Mutational analysis of a nanobody against a TRAM domain-containing protein

The target was a TRAM domain-containing protein from Candidatus Rokubacteria bacterium.

Target sequence, possibly a single domain: MGTEAVHREGHVPARAITGRSRRLRALGHRKNLAFRQRLLGTAQEVLVLGTRDRVTGRLTGLTGNYVDVTFDGPDTLIGRLAMVRITAVHAKATDGERMP

Starting nanobody, numbered sequentially along the chain: QVQLQESGGGLVQAGGSLRLSCAASGRTSSLKLMAWFRQTPGKEREFVAAITWSTGNALYADSVKGRLTISRGNAKNTVSLQMNVLKPDDTAVYYCAASERLNLLEPDYWGQGTQVTVSS

Computed backbone of the complex, before any changes:
């Protein structure tokens, strides 16, 4: 009677989400490559998020169009608005440079 | 544990105004930001506006700049969204969100939503 192997290594069981998650994911529409390429060279206002990019160690800012932009800057920018210039657009990343 | 409750939704004619409010209750002292998102049926949710709790810095979606204003409310642990010059395209369920971290990509808490309907 139901003595199956129930070990589920390394995953969040789909059934465990019933009644526990009170978050809606904000991973909504992500702007495609063509949209982001049109931003190249432009100045964008971003809200600087509280975590750094895992690969580059750079800050991440979020534009009003929900584009995340990585750029170099000090921790003192976290939680503040900053202006960044979009310097490169890649398949899965958008890079910027803080404007003084 | 934080609970968020939206209010102020309703039916309004195009060109009209509404003011949404979101009240946070529970262990609110660790909140770092609050935000509004909206969603129409069949589409993914859309960022509208966010405000940092301590500094009052606000970020807006380009589609709403100049028409919608997020602000910290006079009441403790509230934010408002003043919505002016409403268009039928603004019709959606509006969700309040909050985070204990500065993270708009995965907010920690969500409200149940309030319907805004803009008729032409």
């Amino acid at each position: 009677m139901g003595t199956e192997a129930v070990h589920r290594e390394g995953h969040v069981p789909a059934r465990a989400i019933t009644g526990r998650s009170r978050r809606l994911r904000a991973l909504g529409h992500r702007k495609n490559l063509a949209f982001r390429q049109r931003l190249l060279g432009t100045a964008q206002e971003v809200l600087v998020l509280g975590t750094r990019d895992r690969v580059t160690g750079r800050l991440t800012g979020l534009t009003g169009n929900y584009v995340d932009v990585t750029f170099d800057g000090p921790d003192t920018l976290i939680g503040r608005l900053a202006m960044v210039r979009i310097t490169a657009v890649h398949a899965k990343a958008t890079d910027g440079e803080r404007m003084p | 544990q934080v609970q968020l409750q939206e209010s102020g939704g309703g039916l309004v004619q195009a060109g009209g105004s509404l003011r949404l409010s979101c009240a946070a209750s529970g262990r609110t002292s660790s909140l770092k930001l609050m935000a509004w998102f909206r969603q129409t049926p069949g589409k993914e949710r859309e960022f509208v506006a966010a405000i940092t709790w301590s500094t009052g810095n606000a970020l807006y979606a380009d589609s709403v700049k100049g028409r919608l204003t997020i602000s910290r409310g006079n009441a403790k642990n509230t934010v408002s969204l003043q919505m002016n010059v409403l268009k039928p395209d603004d019709t959606a369920v509006y969700y309040c969100a909050a985070s204990e971290r500065l993270n708009l990509l995965e907010p920690d808490y969500w409200g149940q939503g309030t319907q805004v309907t803009v008729s032409s």

Every structure and binding outcome below came from prediction rather than measurement.

The first mutant, L59V, was predicted to bind far more weakly than the starting nanobody. Leu59, in CDR2, had rested against target Leu47, Thr63 and Gly64, whereas the valine mutant could not be placed reliably. The shorter, β-branched side chain may have been unable to span this patch.

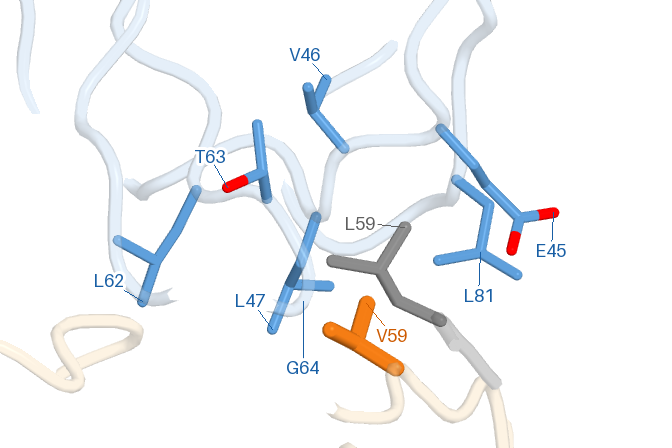
L59V near target Leu47, Thr63 and Gly64, with the old side chain gray, the new one orange and target residues blue. In every panel, a dashed line is a polar contact in that particular model; the description keeps to bonds found in a majority of the models.

L102A, in CDR3, ranked worse than the parent sequence. Alanine preserved the main-chain hydrogen bond with target Gly50, but leucine's packing against Ile78 and Gly79 disappeared and the nanobody shifted. Nonpolar bulk therefore seemed to contribute alongside the backbone bond.

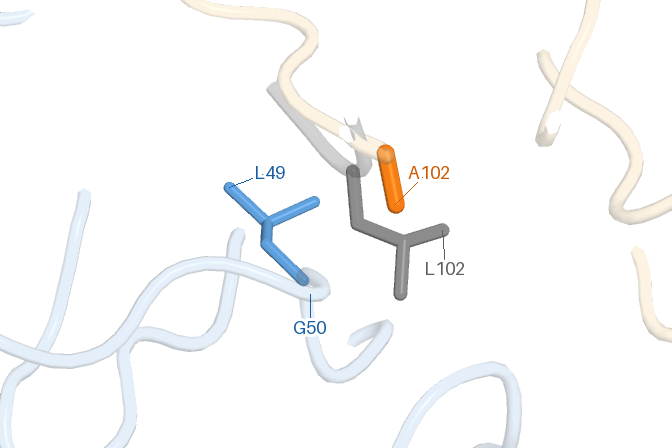
L102A beside target Leu49 and Gly50.

The CDR3 pair L104W/P107W was predicted to be severely damaging. Leu104 had contacted target Leu47 and Leu62 and formed a backbone hydrogen bond to Tyr66, while Pro107 only grazed target Arg23. No dependable complex emerged, perhaps because there was insufficient room for one or both tryptophans.

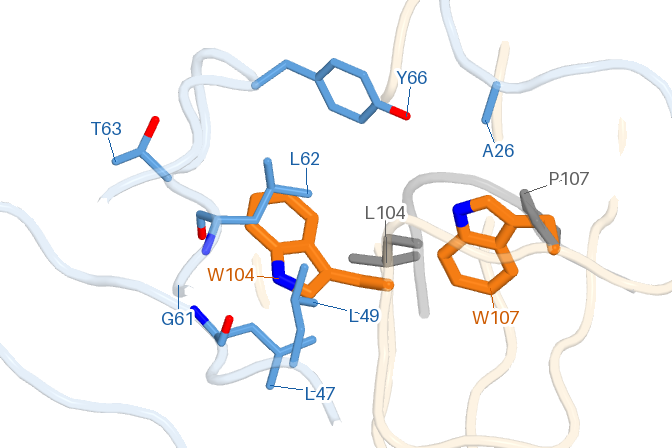
L104W/P107W with target Ala26, Leu47, Leu62 and Tyr66.

N57Q/P107F was predicted to bind more weakly. In CDR2, Gln57 reached target Leu81, packing against it and hydrogen bonding to its backbone, where asparagine had made only glancing contact. Phe107 remained peripheral. The nanobody moved and gained some other contacts, but its Leu59 left target Leu47 and Thr63, and its Phe37 left target Tyr66, losses that may have outweighed the gains.

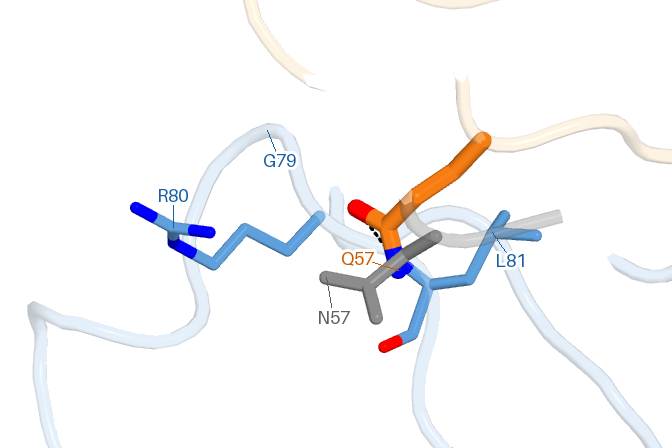
N57Q beside target Gly79, Arg80 and Leu81.

With N57I/A58G, the nanobody ranked far worse and had no reliable placement. The original CDR2 residues had only skirted the target's Gly79 to Leu81 segment, so their contacts did not explain the result. Glycine may have made the backbone too flexible, although its effect was not isolated.

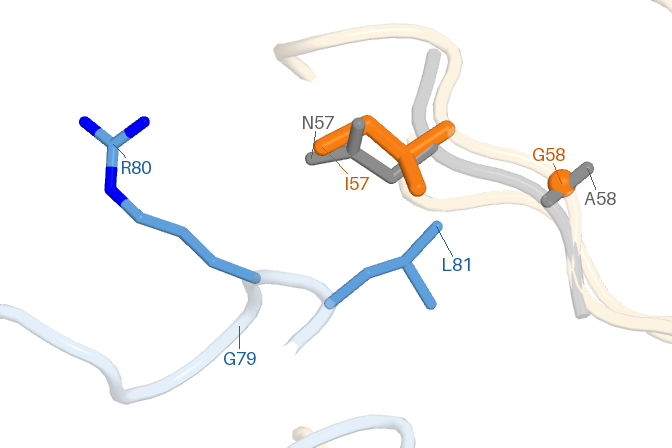
N57I/A58G near target Gly79, Arg80 and Leu81.

The CDR2 pair T52V/N57S was predicted to bind more tightly. Valine, with a methyl in place of threonine's hydroxyl, kept the contact with target Leu47 and added Gly79. The compact Ser57 settled against target Arg80, as did the nanobody's Thr55, which also gained a hydrogen bond to the target's Gly79 backbone. Together the mutations apparently seated the loop more closely, and both entered the parent sequence.

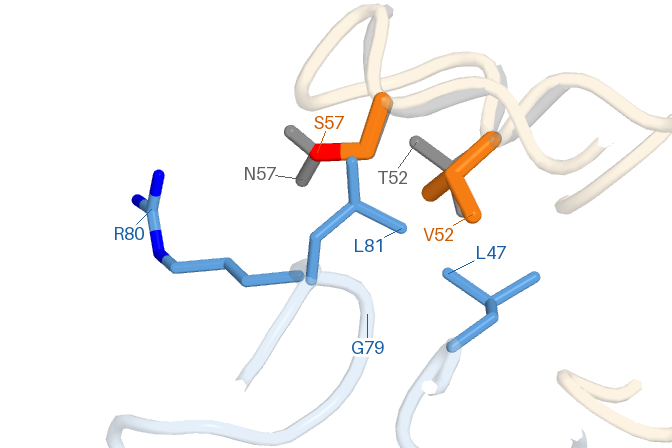
T52V/N57S with target Leu47, Gly79 and Arg80.

W53L/A58T ranked worse than this new parent sequence. Neither residue at CDR2 position 53 engaged the target steadily, and position 58 still only brushed target Leu81. The nanobody shifted, its framework Phe37 exchanging target Tyr66 for Leu27, so the cost was probably indirect.

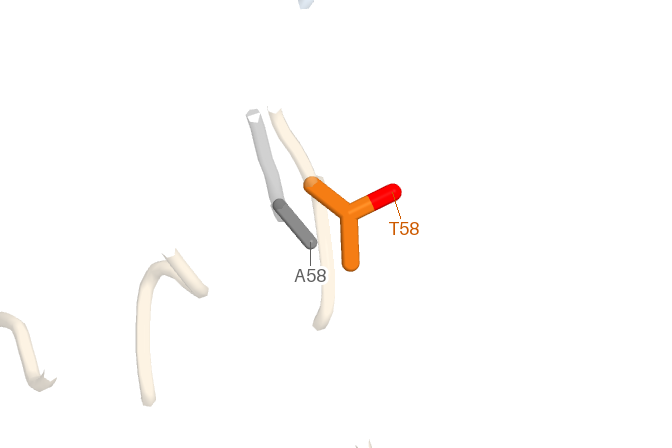
A58T, with no target residue close enough to be drawn.

Weaker binding was predicted for A58T/E106D. Glu106 in CDR3 had formed a salt bridge with target Arg25, whereas aspartate, one methylene shorter, found no stable partner in the shifted complex. Thr58 remained marginal, but the cost could not be assigned to the lost bridge alone.

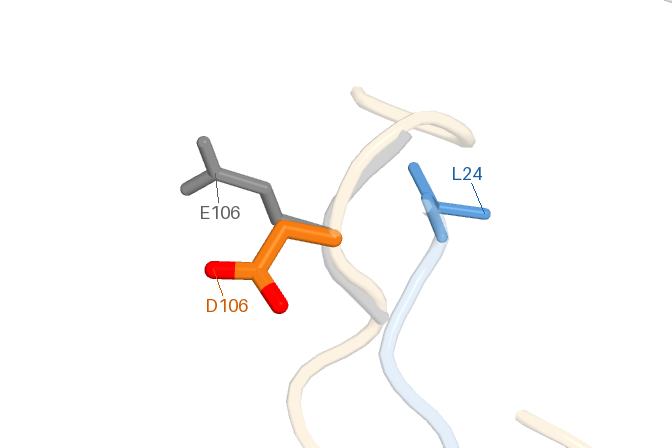
E106D near target Leu24.

L59Y/L102I ranked far worse, yielding no trustworthy complex. Leu59 had been nestled among target Leu47, Leu62, Thr63 and Gly64, while Leu102 had lain against target Leu49, Gly50, Ile78 and Gly79. A tyrosine ring may have overfilled the first site, though both positions changed at once.

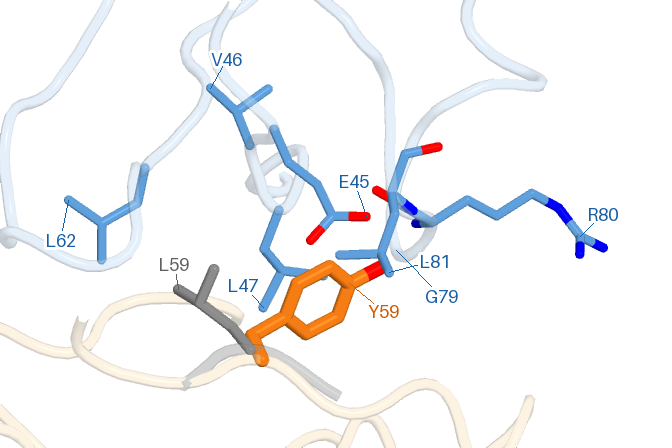
L59Y among target Glu45, Leu47, Leu62 and Leu81.

In CDR3, L102I/E106D was predicted to be advantageous and was carried forward. Ile102 retained the main-chain bond with target Gly50 and the packing against Ile78 and Gly79. Asp106 traded the salt bridge to target Arg25 for a hydrogen bond to Ser21. These contacts did not clearly explain the gain, but the result suggested that Thr58 and Tyr59 had contributed to the two preceding setbacks.

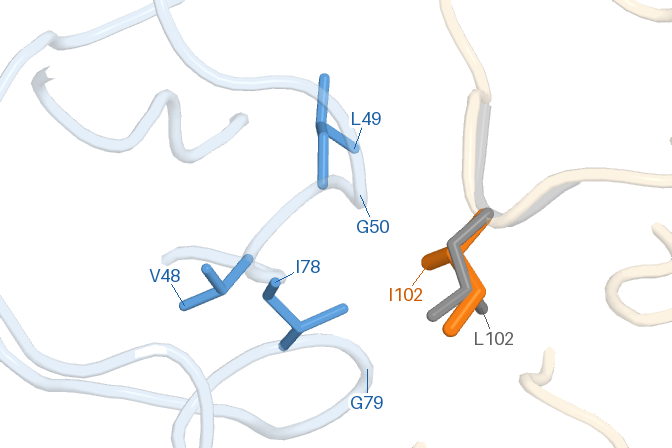
L102I beside target Gly50, Ile78 and Gly79.

L104P ranked better and joined the parent sequence. Proline gave up leucine's backbone hydrogen bond to target Tyr66 but touched Leu47 as well as Leu62. As the nanobody repositioned, its framework lost contacts at Phe37 and Glu44, and its Leu59 left target Gly64. In exchange, framework Phe47 and Asp62 gained backbone hydrogen bonds with target Tyr66 and Gly64, respectively. Proline's rigid ring may have held CDR3 in a shape favoring this arrangement.

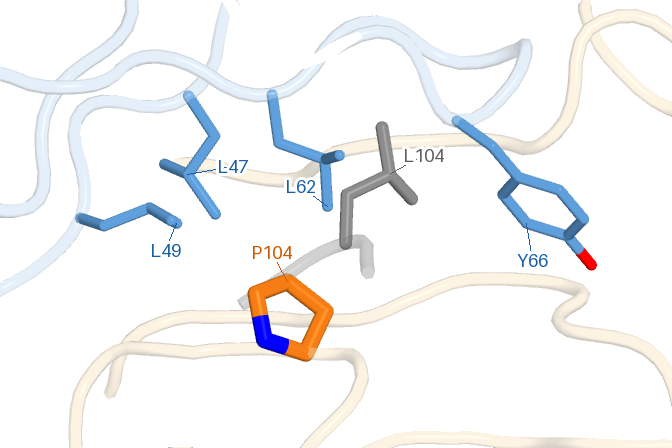
L104P with target Leu47, Leu62 and Tyr66.

T55I/I102L was predicted to bind much more weakly. Ile55 still lay against target Gly79 and Arg80, but lacked threonine's hydroxyl and its hydrogen bond to Gly79. In the altered pose, Leu102 touched target Gly50 and Ile78 without the main-chain bond. Since leucine had made that bond earlier, its loss probably depended on the surrounding sequence.

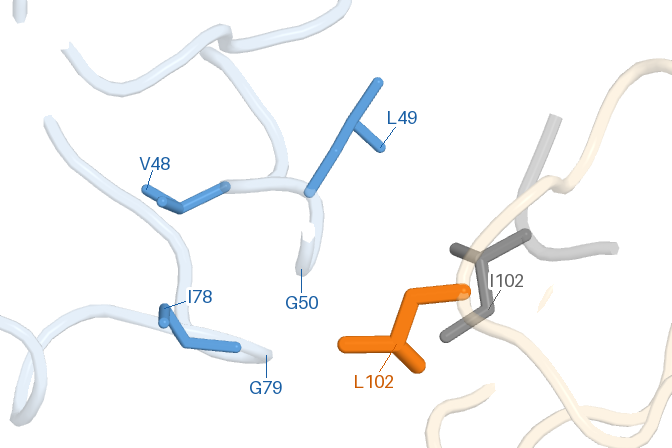
I102L near target Gly50, Ile78 and Gly79.

D106S was predicted to be tolerated, ranking about level with the parent sequence, and was not retained. Asp106 no longer had a steady target partner, and serine found none either. Although the nanobody moved and its Leu105 reached target His29, position 106 seemed to matter little in this background.

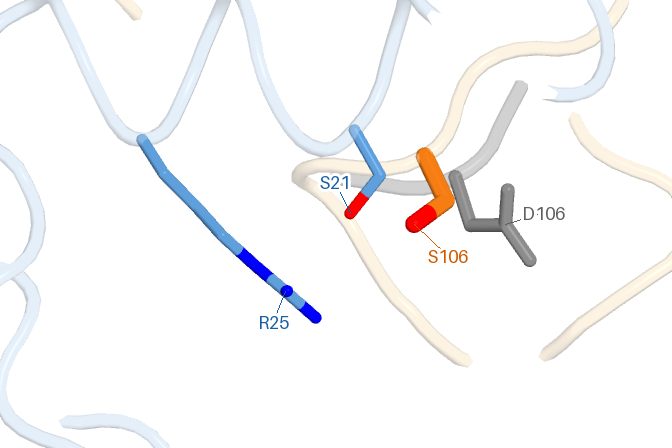
D106S near target Ser21 and Arg25.

For L59T/L105I, far weaker binding was predicted. The smaller, more polar Thr59 kept target Leu47 but lost Leu62 and Thr63. In CDR3, Ile105 kept target Leu62 but exchanged Tyr66 for Leu27. The pose changed and the nanobody's Pro104 also left target Leu47, suggesting broad disruption of the hydrophobic packing.

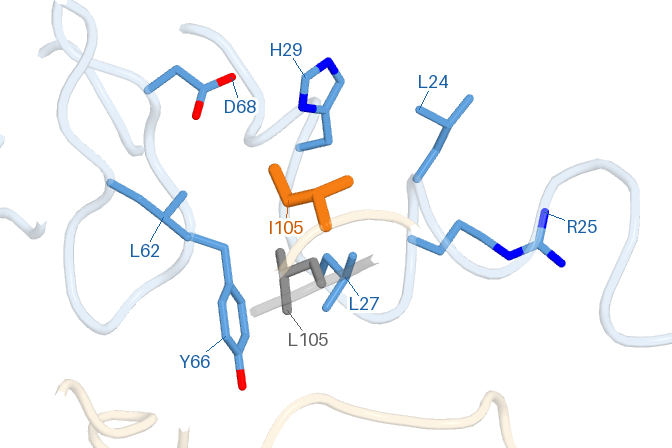
L105I among target Leu27, Leu62 and Tyr66.

The single mutation I102H ranked far worse. Histidine contacted target Leu49, Ile78 and Gly79, but isoleucine's main-chain bond with Gly50 was gone. In CDR2, Thr55 lost its packing against target Gly79, and Ser57 its hydrogen bond to that residue. The polar ring apparently disturbed both loops where they converged.

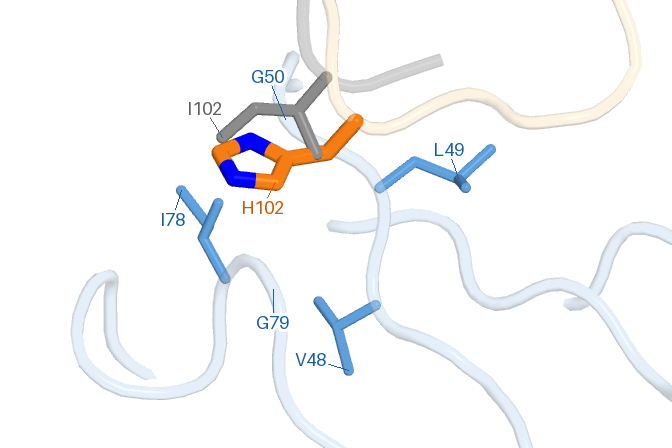
I102H beside target Leu49, Gly50, Ile78 and Gly79.

A58F/L105P was predicted to be highly damaging. Despite its size, Phe58 only skimmed target Leu81, as alanine had. Pro105 retained target Tyr66 but lost leucine's contact with Leu62, and the nanobody shifted. Reduced packing or backbone strain at position 105 was a plausible cause, though Phe58 could not be excluded.

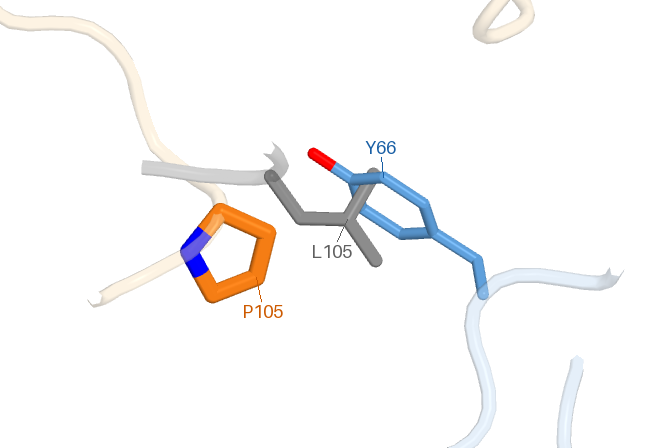
L105P beside target Tyr66.

L33F/S57D ranked far below the parent sequence. In CDR1, Phe33 lost leucine's faint contact with target Leu47. Asp57 stayed against target Arg80 but hydrogen bonded to the backbone of Leu81 instead of Gly79. The nanobody moved, its Thr55 and Leu59 losing packing against target Gly79 and Thr63, respectively. No salt bridge appeared to compensate, despite the nearby arginine.

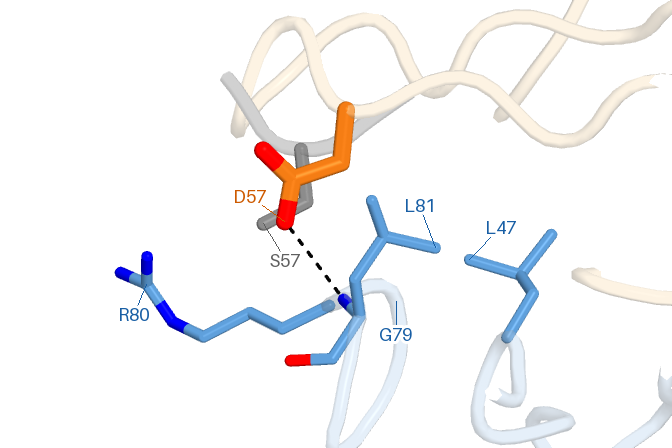
S57D with target Gly79, Arg80 and Leu81.

The best design overall carried T52V/N57S/L102I/L104P/E106D. It ranked far better than the starting nanobody, and its interface was predicted with confidence.

Final sequence: QVQLQESGGGLVQAGGSLRLSCAASGRTSSLKLMAWFRQTPGKEREFVAAIVWSTGSALYADSVKGRLTISRGNAKNTVSLQMNVLKPDDTAVYYCAASERINPLDPDYWGQGTQVTVSS

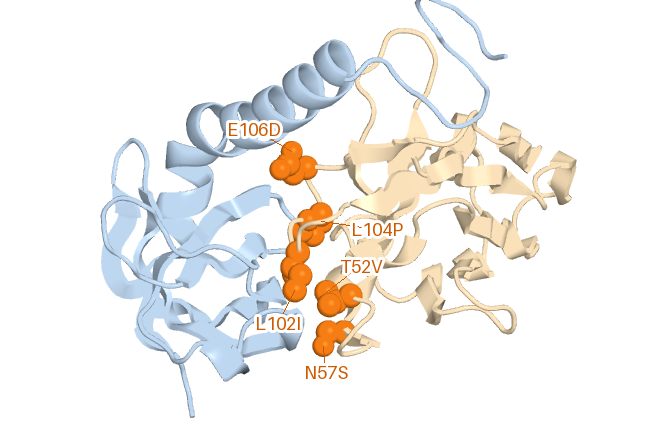
The final complex, with the target pale blue, the nanobody pale orange and the mutated side chains as orange spheres.

Overall, the predictions favored aliphatic side chains against the target's Leu47, Leu62 and Tyr66 surface, with leucine at nanobody positions 59 and 105 and proline at 104. Around target Gly79 and Arg80, they favored a CDR2 bearing Val52 and the small hydroxyl residues Thr55 and Ser57, together with an aliphatic CDR3 residue such as Ile102 that preserved the main-chain bond to target Gly50. Framework Phe47, Asp62 and Lys65 completed the modelled interface, the last through a salt bridge to target Glu45, while nanobody position 106 accepted aspartate or serine. Although paired mutations left some individual effects uncertain, the predictions argued against shortening or enlarging Leu59, replacing Leu105, placing alanine or histidine at 102 or tryptophan at 104, altering Ala58, or sacrificing the hydrogen bonds to the target backbone at Gly50 and Gly79.